Mutating a nanobody against a Selenomonas RelE/ParE family toxin

The target is a type II toxin-antitoxin system RelE/ParE family toxin from Selenomonas.

Target sequence: MDIVYKNKNVESVCVDYRVAKRRYNSKIAEKLFAALELIRNAESIKDVALYPPFHFHALKGDWNGFFAIDLGRRLGYRLIVRPKRGGNYVTAAEVFSASAVEIIVIQIEEVSNHYE

Starting nanobody, numbered sequentially along the chain: QVQLVETGGGLVQAGGSLRLSCAASGSLSDIYFFGWFRQAPGKEREFVATIRTDNGGTYYADSVKGRFTISRDNGKNMVYLQMHSLKPEDTAIYYCAARVHIGPRRPEDYDYWGQGTQVTVSS

Predicted structure:
Amino acid sequence: MDIVYKNKNVESVCVDYRVAKRRYNSKIAEKLFAALELIRNAESIKDVALYPPFHFHALKGDWNGFFAIDLGRRLGYRLIVRPKRGGNYVTAAEVFSASAVEIIVIQIEEVSNHYE
Amino acid sequence: QVQLVETGGGLVQAGGSLRLSCAASGSLSDIYFFGWFRQAPGKEREFVATIRTDNGGTYYADSVKGRFTISRDNGKNMVYLQMHSLKPEDTAIYYCAARVHIGPRRPEDYDYWGQGTQVTVSS
């Protein structure tokens, strides 16, 4: 998939392991970069949604249209993402349907533990 | 950095209407939600309404649902709270707030705050 970033701060964490390690720790940085490599090699959001270790799921309520990827359940961190199609954000219905194979761009929103 | 400035507060009779305005400036593209909060004397600051910047989705506290409407202008620089059927219990300082991080509707999860504007509803 093509990875895009919400802003320069998110990009700096996701493209430089040393920045990620300093911001968080070595375990989270390793999981983040492993997740990004898997996403980069995926053909579409369908592959990401079907990868069991990610526990890929839609956020609900106020955050509908946002999705979470586990960065290790014991670590308490999530990678928050927004799949895109033709420059537009997509719905959970599109992501979990046959249309998922057409969704080839993913925006990284946040590396976060704010949902404790 | 985001700056928020509220206007439109004042004294109004019960059953009356007011429109609050919030002027936003700074790094607005990072904002996920604008919200209105209020604080009555001797009480904690409480959630009133929020609007999501990417799709215009709105959420309201039960105490104001059907009476208050949150909205934004097309330029995305102004946030409004239209208040109808005002009650004495709506008397409070009203705050505009902005959130740049994902989190629940609690006041502590909002990153930027205005100075507040007083709304007083007389019987």

Every structure and binding outcome described here is a computed prediction, and none has been measured.

Variant 1. Given D30->Y in CDR1, the variant is expected to fall short of its parent sequence, the starting nanobody, in binding the target. The binder's D30 only grazes the target's K6 and N7, and with tyrosine there the complex cannot be modelled with confidence. A small, acidic side chain may suit the neighbourhood of a lysine better than a bulky ring does, though such light contacts say little about the cause.

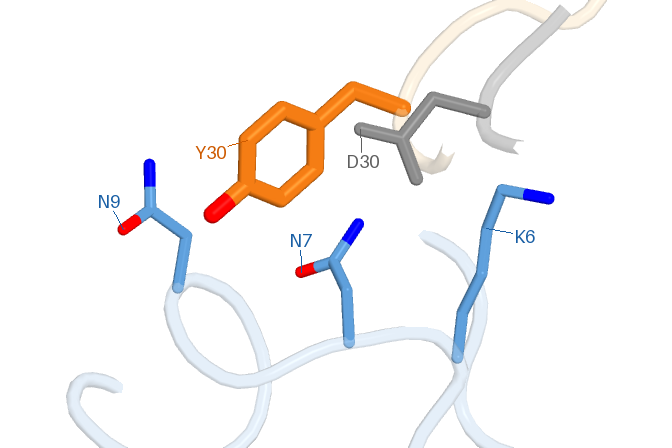
D30->Y near the target's K6, N7 and N9, with the old side chain in gray, the new one in orange and target residues in blue. In every panel, a dashed line is a polar contact in that particular model; the text counts only contacts that most of the models share.

Variant 2. If F33->V in CDR1 and G103->A in CDR3 are engineered into this binder, the target is predicted to find it a much looser partner. In the parent sequence, F33 rests against the target's D62 and W63, and the backbone of G103 hydrogen-bonds to that same tryptophan. The variant yields no reliable binding geometry. Valine has less reach than phenylalanine and alanine restricts the backbone more than glycine, so either mutation could disturb the hold on W63.

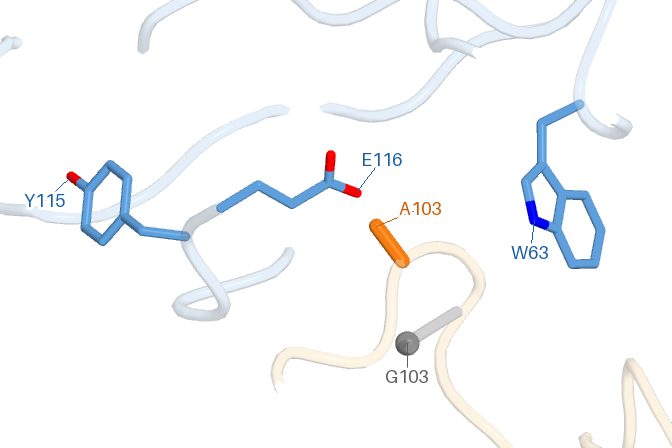
G103->A with the target's W63, Y115 and E116.

Variant 3. What G103->T alone does to predicted binding is weaken it greatly. Again no trustworthy pose emerges, so a mutation at this position is enough without any change to the binder's F33. Glycine can adopt backbone angles that are costly for other residues, particularly branched ones such as threonine, and the hydrogen bond to the target's W63 may depend on that freedom.

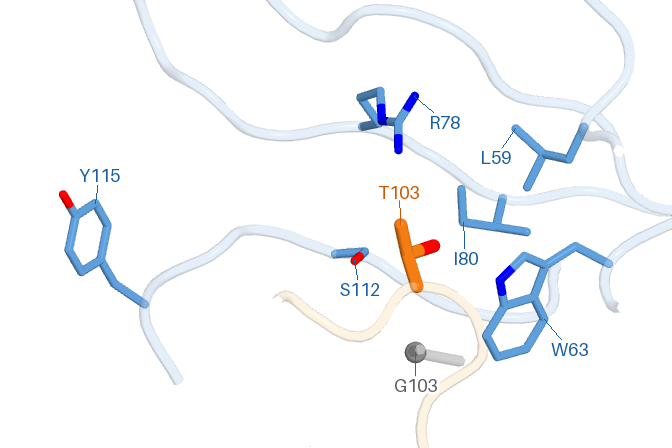
G103->T among the target's L59, W63, R78, I80, S112 and Y115.

Variant 4. Y59->H in CDR2 is expected to improve binding substantially. The tyrosine lies against the target's D62, whereas the smaller histidine makes no lasting contact. Elsewhere, the binder's D30 settles against the target's N7 and the binder's H101 against the target's E110, while the binder's R105 stops packing on D62 but keeps its salt bridge to it. Removing the larger ring may let the loops seat more comfortably, although the contacts do not readily explain so large a gain. This variant becomes the parent sequence.

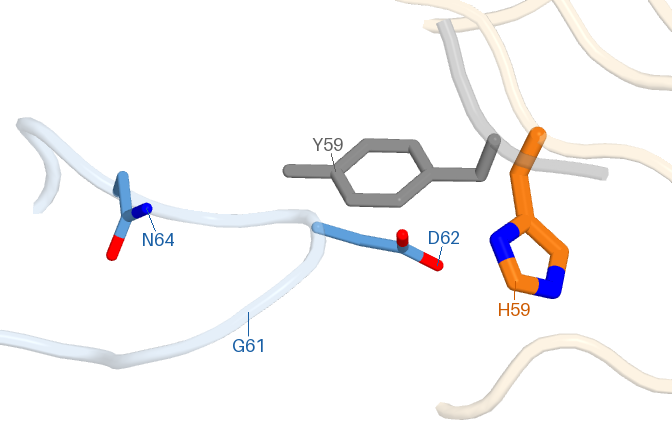
Y59->H beside the target's G61, D62 and N64.

Variant 5. With F33->E in place, modelled binding to the target is far weaker than for the parent sequence. The phenylalanine's contacts with the target's D62 and W63 give way to a complex too uncertain to interpret. Glutamate would put a negative charge beside an aspartate and take a nonpolar surface away from the tryptophan, and both effects are likely to be unfavorable.

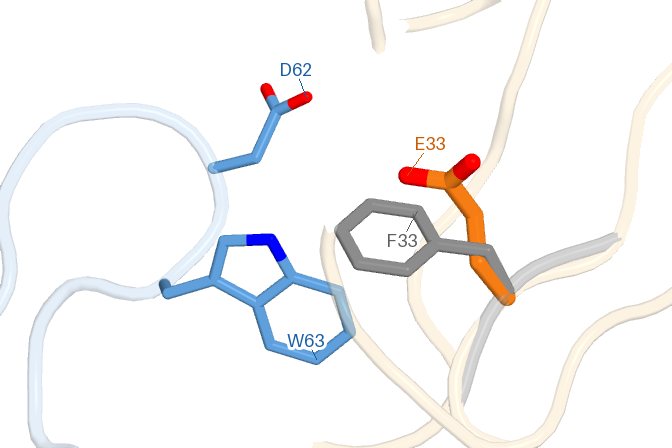
F33->E, laid onto the earlier design's pose, with the target's D62 and W63.

Variant 6. What the R52->K variant does to predicted binding, relative to the parent sequence, is reduce it sharply. From CDR2, R52 hydrogen-bonds to the backbone of the target's D62 and N64 and leans on its F66, despite sitting near the like charge of its R82. With lysine, no dependable pose is found. The charge is conserved, so the likely loss is arginine's flat guanidinium group, which can donate hydrogen bonds in several directions while lying against a ring.

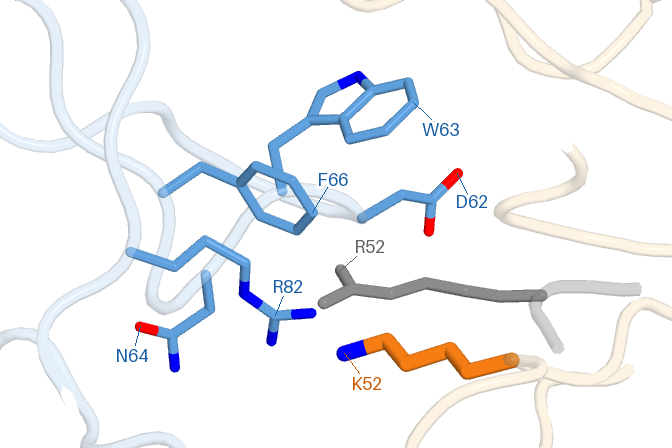
R52->K with the target's D62, W63, N64, F66 and R82.

Variant 7. Given G57->N in CDR2 and P104->G in CDR3, the variant is expected to surpass the parent sequence in binding the target. Position 57 has no steady contact before or after, and the proline's faint touch on the target's H114 disappears. The binder's I102 gains contact with the target's E116 and gives up F66, while the binder's D30 no longer packs on the target's N7. A more flexible CDR3 may settle better against the end of the target chain, but the two mutations are not separated here. Both join H59 in the new parent sequence.

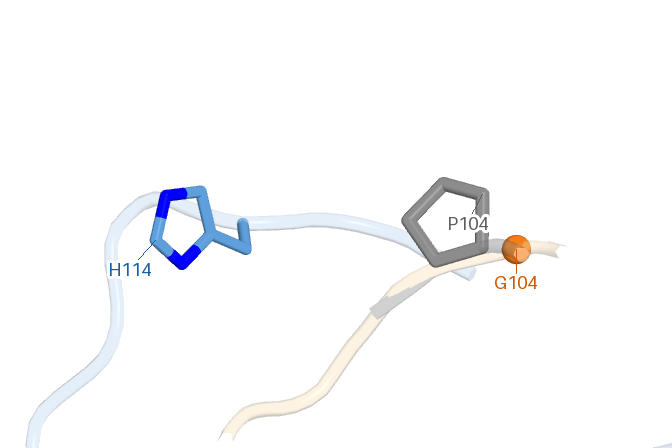
P104->G near the target's H114.

Variant 8. If N57->G and the CDR3 mutation D111->S are engineered into this binder, the target is predicted to find it an essentially unchanged partner. Neither position holds a contact with the target in either form. Since restoring glycine at 57 has no apparent cost, P104->G is the likelier source of the previous gain, unless D111->S is masking a loss. The parent sequence is kept, with N57 and D111.

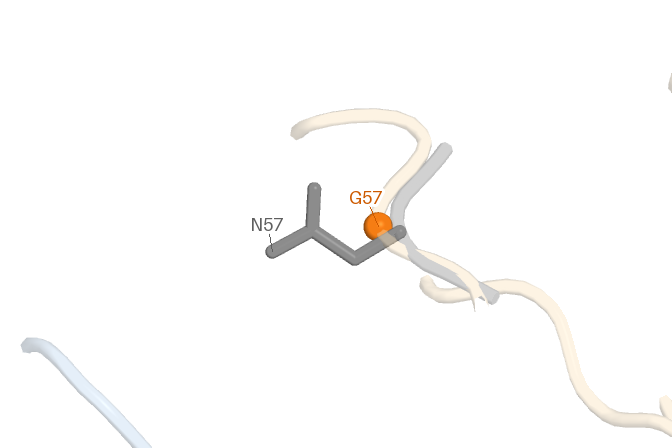
N57->G, with no target residue close enough to be drawn.

Variant 9. What R105->W in CDR3 does to modelled binding is weaken it. The arginine forms a salt bridge with the target's D62, and tryptophan replaces this with packing on D62 and W63. The binder's D30 and the backbone of its V100 pick up contacts with the target's K6, and its I102 moves from the target's Y115 and E116 to F66. The added contacts apparently do not make up for the lost charge pair.

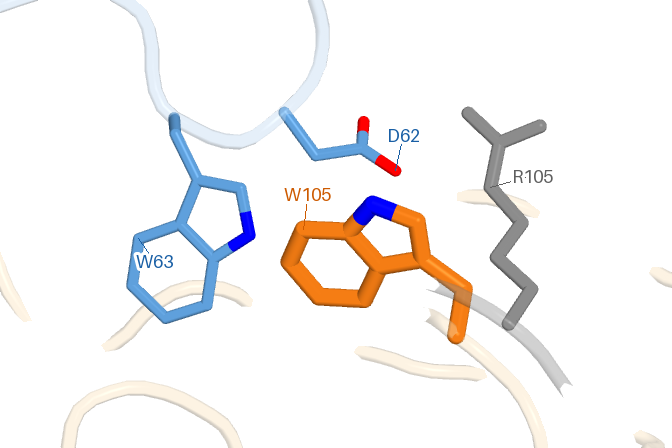
R105->W with the target's D62 and W63.

Variant 10. I102->F and G104->V, both in CDR3, are together expected to weaken binding considerably. The isoleucine nestles among the target's W63, I80, E110, H114, Y115 and E116. Phenylalanine keeps the backbone hydrogen bond to E110 and reaches the target's L59 and S112, but no longer packs on E110 or E116. The new valine only brushes the target's Y115. The ring may fit this site less well, or valine may stiffen the loop, and the pair cannot tell us which matters more.

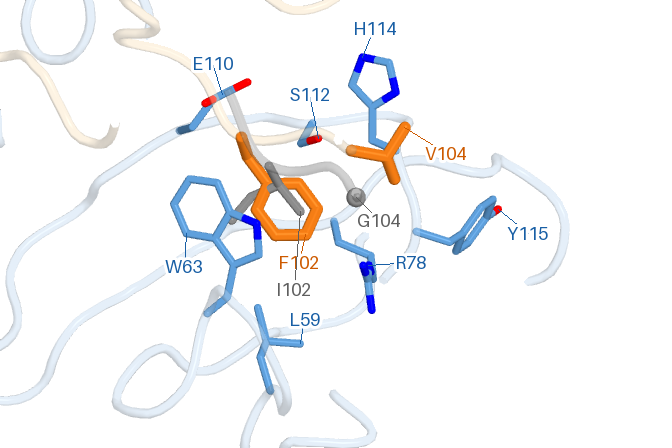
I102->F and G104->V among the target's L59, W63, R78, E110, S112, H114 and Y115.

Variant 11. With F33->Q and the CDR3 mutation R99->I in place, predicted binding is much weaker than for the parent sequence. Both positions still touch the target's W63, but glutamine loses the contact that F33 has with the target's D62. The binder's H59 now packs on and hydrogen-bonds to D62, and its I102 again trades the target's Y115 and E116 for F66. A polar amide may be a poor neighbour for the tryptophan, or isoleucine a poor substitute for the long arginine, but neither effect is isolated.

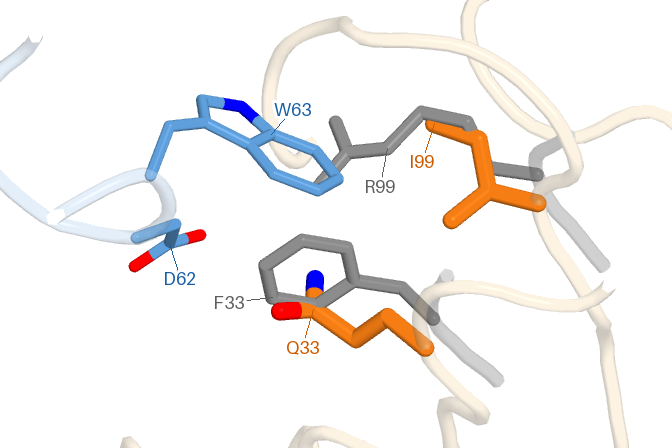
F33->Q and R99->I with the target's D62 and W63.

Variant 12. What the D54->Y variant does to expected binding is reduce it severely. In CDR2, D54 forms a salt bridge with the target's R82, and the tyrosine variant cannot be placed on the target with confidence. The aspartate probably does a second job as well, easing the repulsion between R82 and the binder's own R52. A neutral ring could do neither.

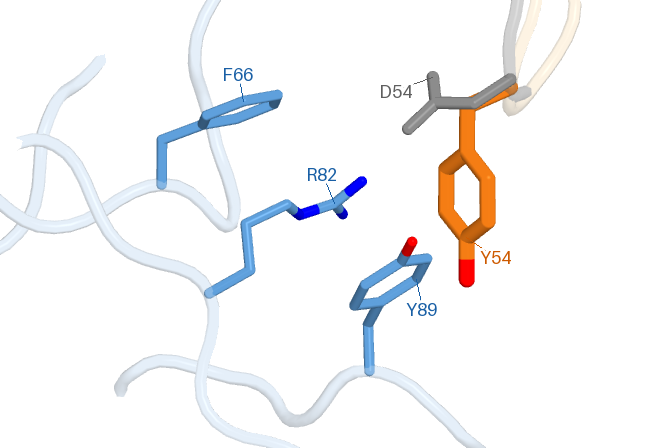
D54->Y with the target's F66, R82 and Y89.

Variant 13. Given F33->M, the variant is expected to roughly equal the parent sequence in binding the target. Methionine keeps the packing on the target's D62 and W63, which suggests that a sizeable nonpolar side chain is enough and that it need not be aromatic. The binder's D30 gains contact with the target's K6 and N7, and its I102 shifts from the target's Y115 and E116 to F66. Because that shift also occurs here without a penalty, it is a poor explanation for the earlier losses. The parent sequence retains F33.

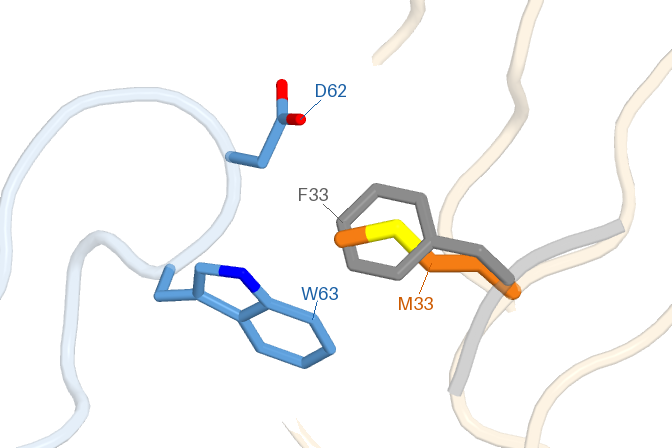
F33->M with the target's D62 and W63.

Variant 14. If R105->S is engineered into this binder, the target is predicted to find it a looser partner. Serine scarcely reaches the target's D62, and the salt bridge is gone. As with tryptophan, the binder's V100 gains a backbone hydrogen bond to the target's K6, and its I102 shifts toward the target's F66. A large and a small neutral residue both fall short, which points to the positive charge as the useful feature.

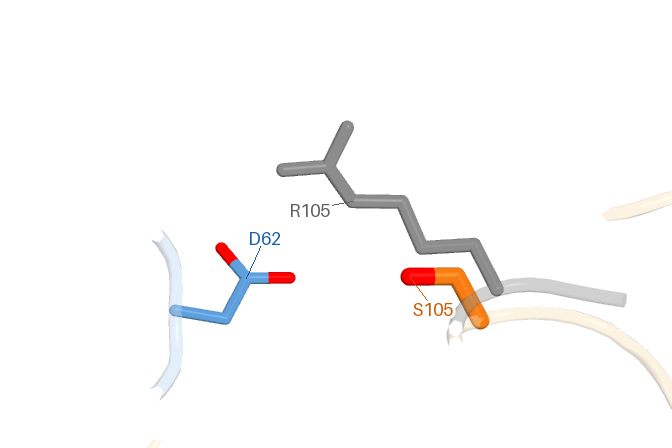
R105->S near the target's D62.

Variant 15. What G103->F does to computed binding is weaken it. The ring packs on the target's L59, W63, I80, S112 and H114, but the binder changes its pose. The backbone hydrogen bond to W63 passes from position 103 to the binder's I102, which also regains the target's F66, and the binder's D30 meets the target's N7. Meanwhile the binder's Y32 and F33 both leave W63, and Y32 loses its hydrogen bond to the target's K6. The new packing seems to come at the expense of CDR1. It may also be why the drop is milder than with threonine, though that mutation was made in an earlier parent sequence.

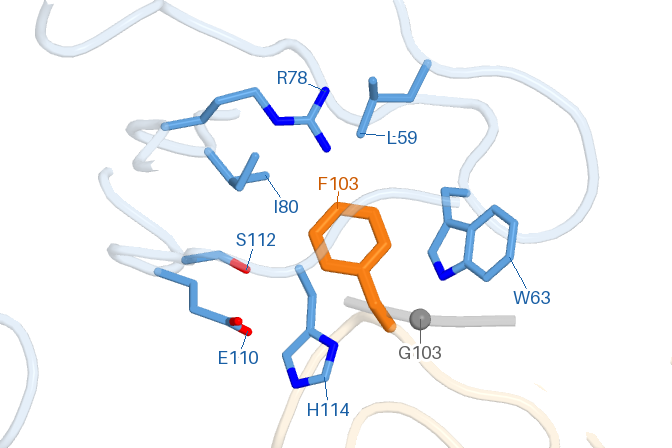
G103->F among the target's L59, W63, R78, I80, E110, S112 and H114.

Variant 16. R52->S is expected to weaken binding dramatically. Serine makes no stable contact, so the hydrogen bonds to the backbone of the target's D62 and N64 and the packing on its F66 are all lost. Removing the positive charge near the target's R82 evidently does not compensate. Together with the lysine result, this suggests that the site needs both the reach and the head group of arginine.

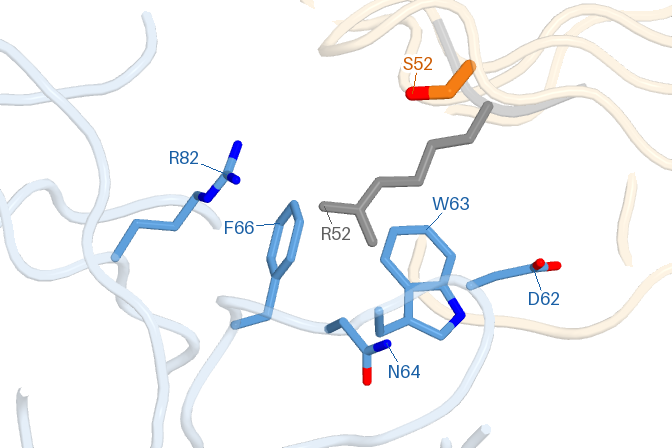
R52->S with the target's D62, W63, N64, F66 and R82.

The best design overall is variant 7, which carries G57->N, Y59->H and P104->G. It is predicted to bind far better than the starting nanobody, and its interface is modelled with confidence.

Final sequence: QVQLVETGGGLVQAGGSLRLSCAASGSLSDIYFFGWFRQAPGKEREFVATIRTDNGNTHYADSVKGRFTISRDNGKNMVYLQMHSLKPEDTAIYYCAARVHIGGRRPEDYDYWGQGTQVTVSS

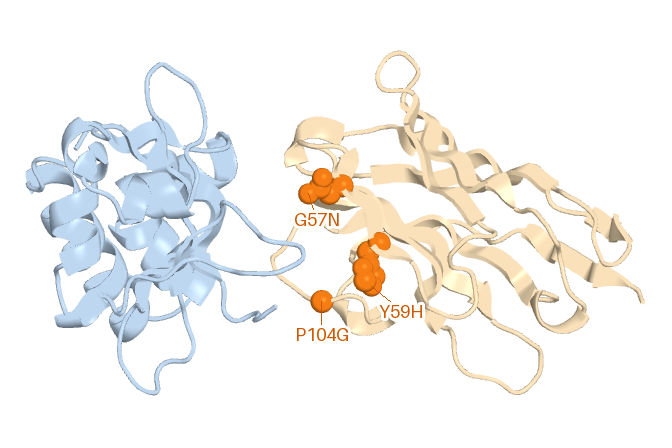
The final complex, with the target in pale blue, the binder in pale orange and the side chains that differ from the start as orange spheres.

The predictions favor a binder that surrounds the target's W63, using Y32, F33, R99 and I102 for packing and the backbone of G103 for a hydrogen bond. Position 33 appears to need a sizeable nonpolar side chain, phenylalanine or methionine, and position 103 does best as glycine. The binder's I102 also covers the target's I80 and its last few residues, although it and R99 were only mutated alongside other positions. Around this core, the binder's Y32 hydrogen-bonds to the target's K6 and E109, and its D30 to the target's N7.

The modelled interface also calls for arginine at 52 to hold the backbone of the target's D62 and N64, an acid at 54 facing the target's R82, and a positive charge at 105 facing D62. The predicted gains come from positions that end up making no steady contact, with histidine favored over tyrosine at 59 and, less certainly, glycine over proline at 104. The predictions argue against an acid at 33, a side chain at 103, even a conservative replacement of R52, and bulky rings in place of D30, D54 or R105.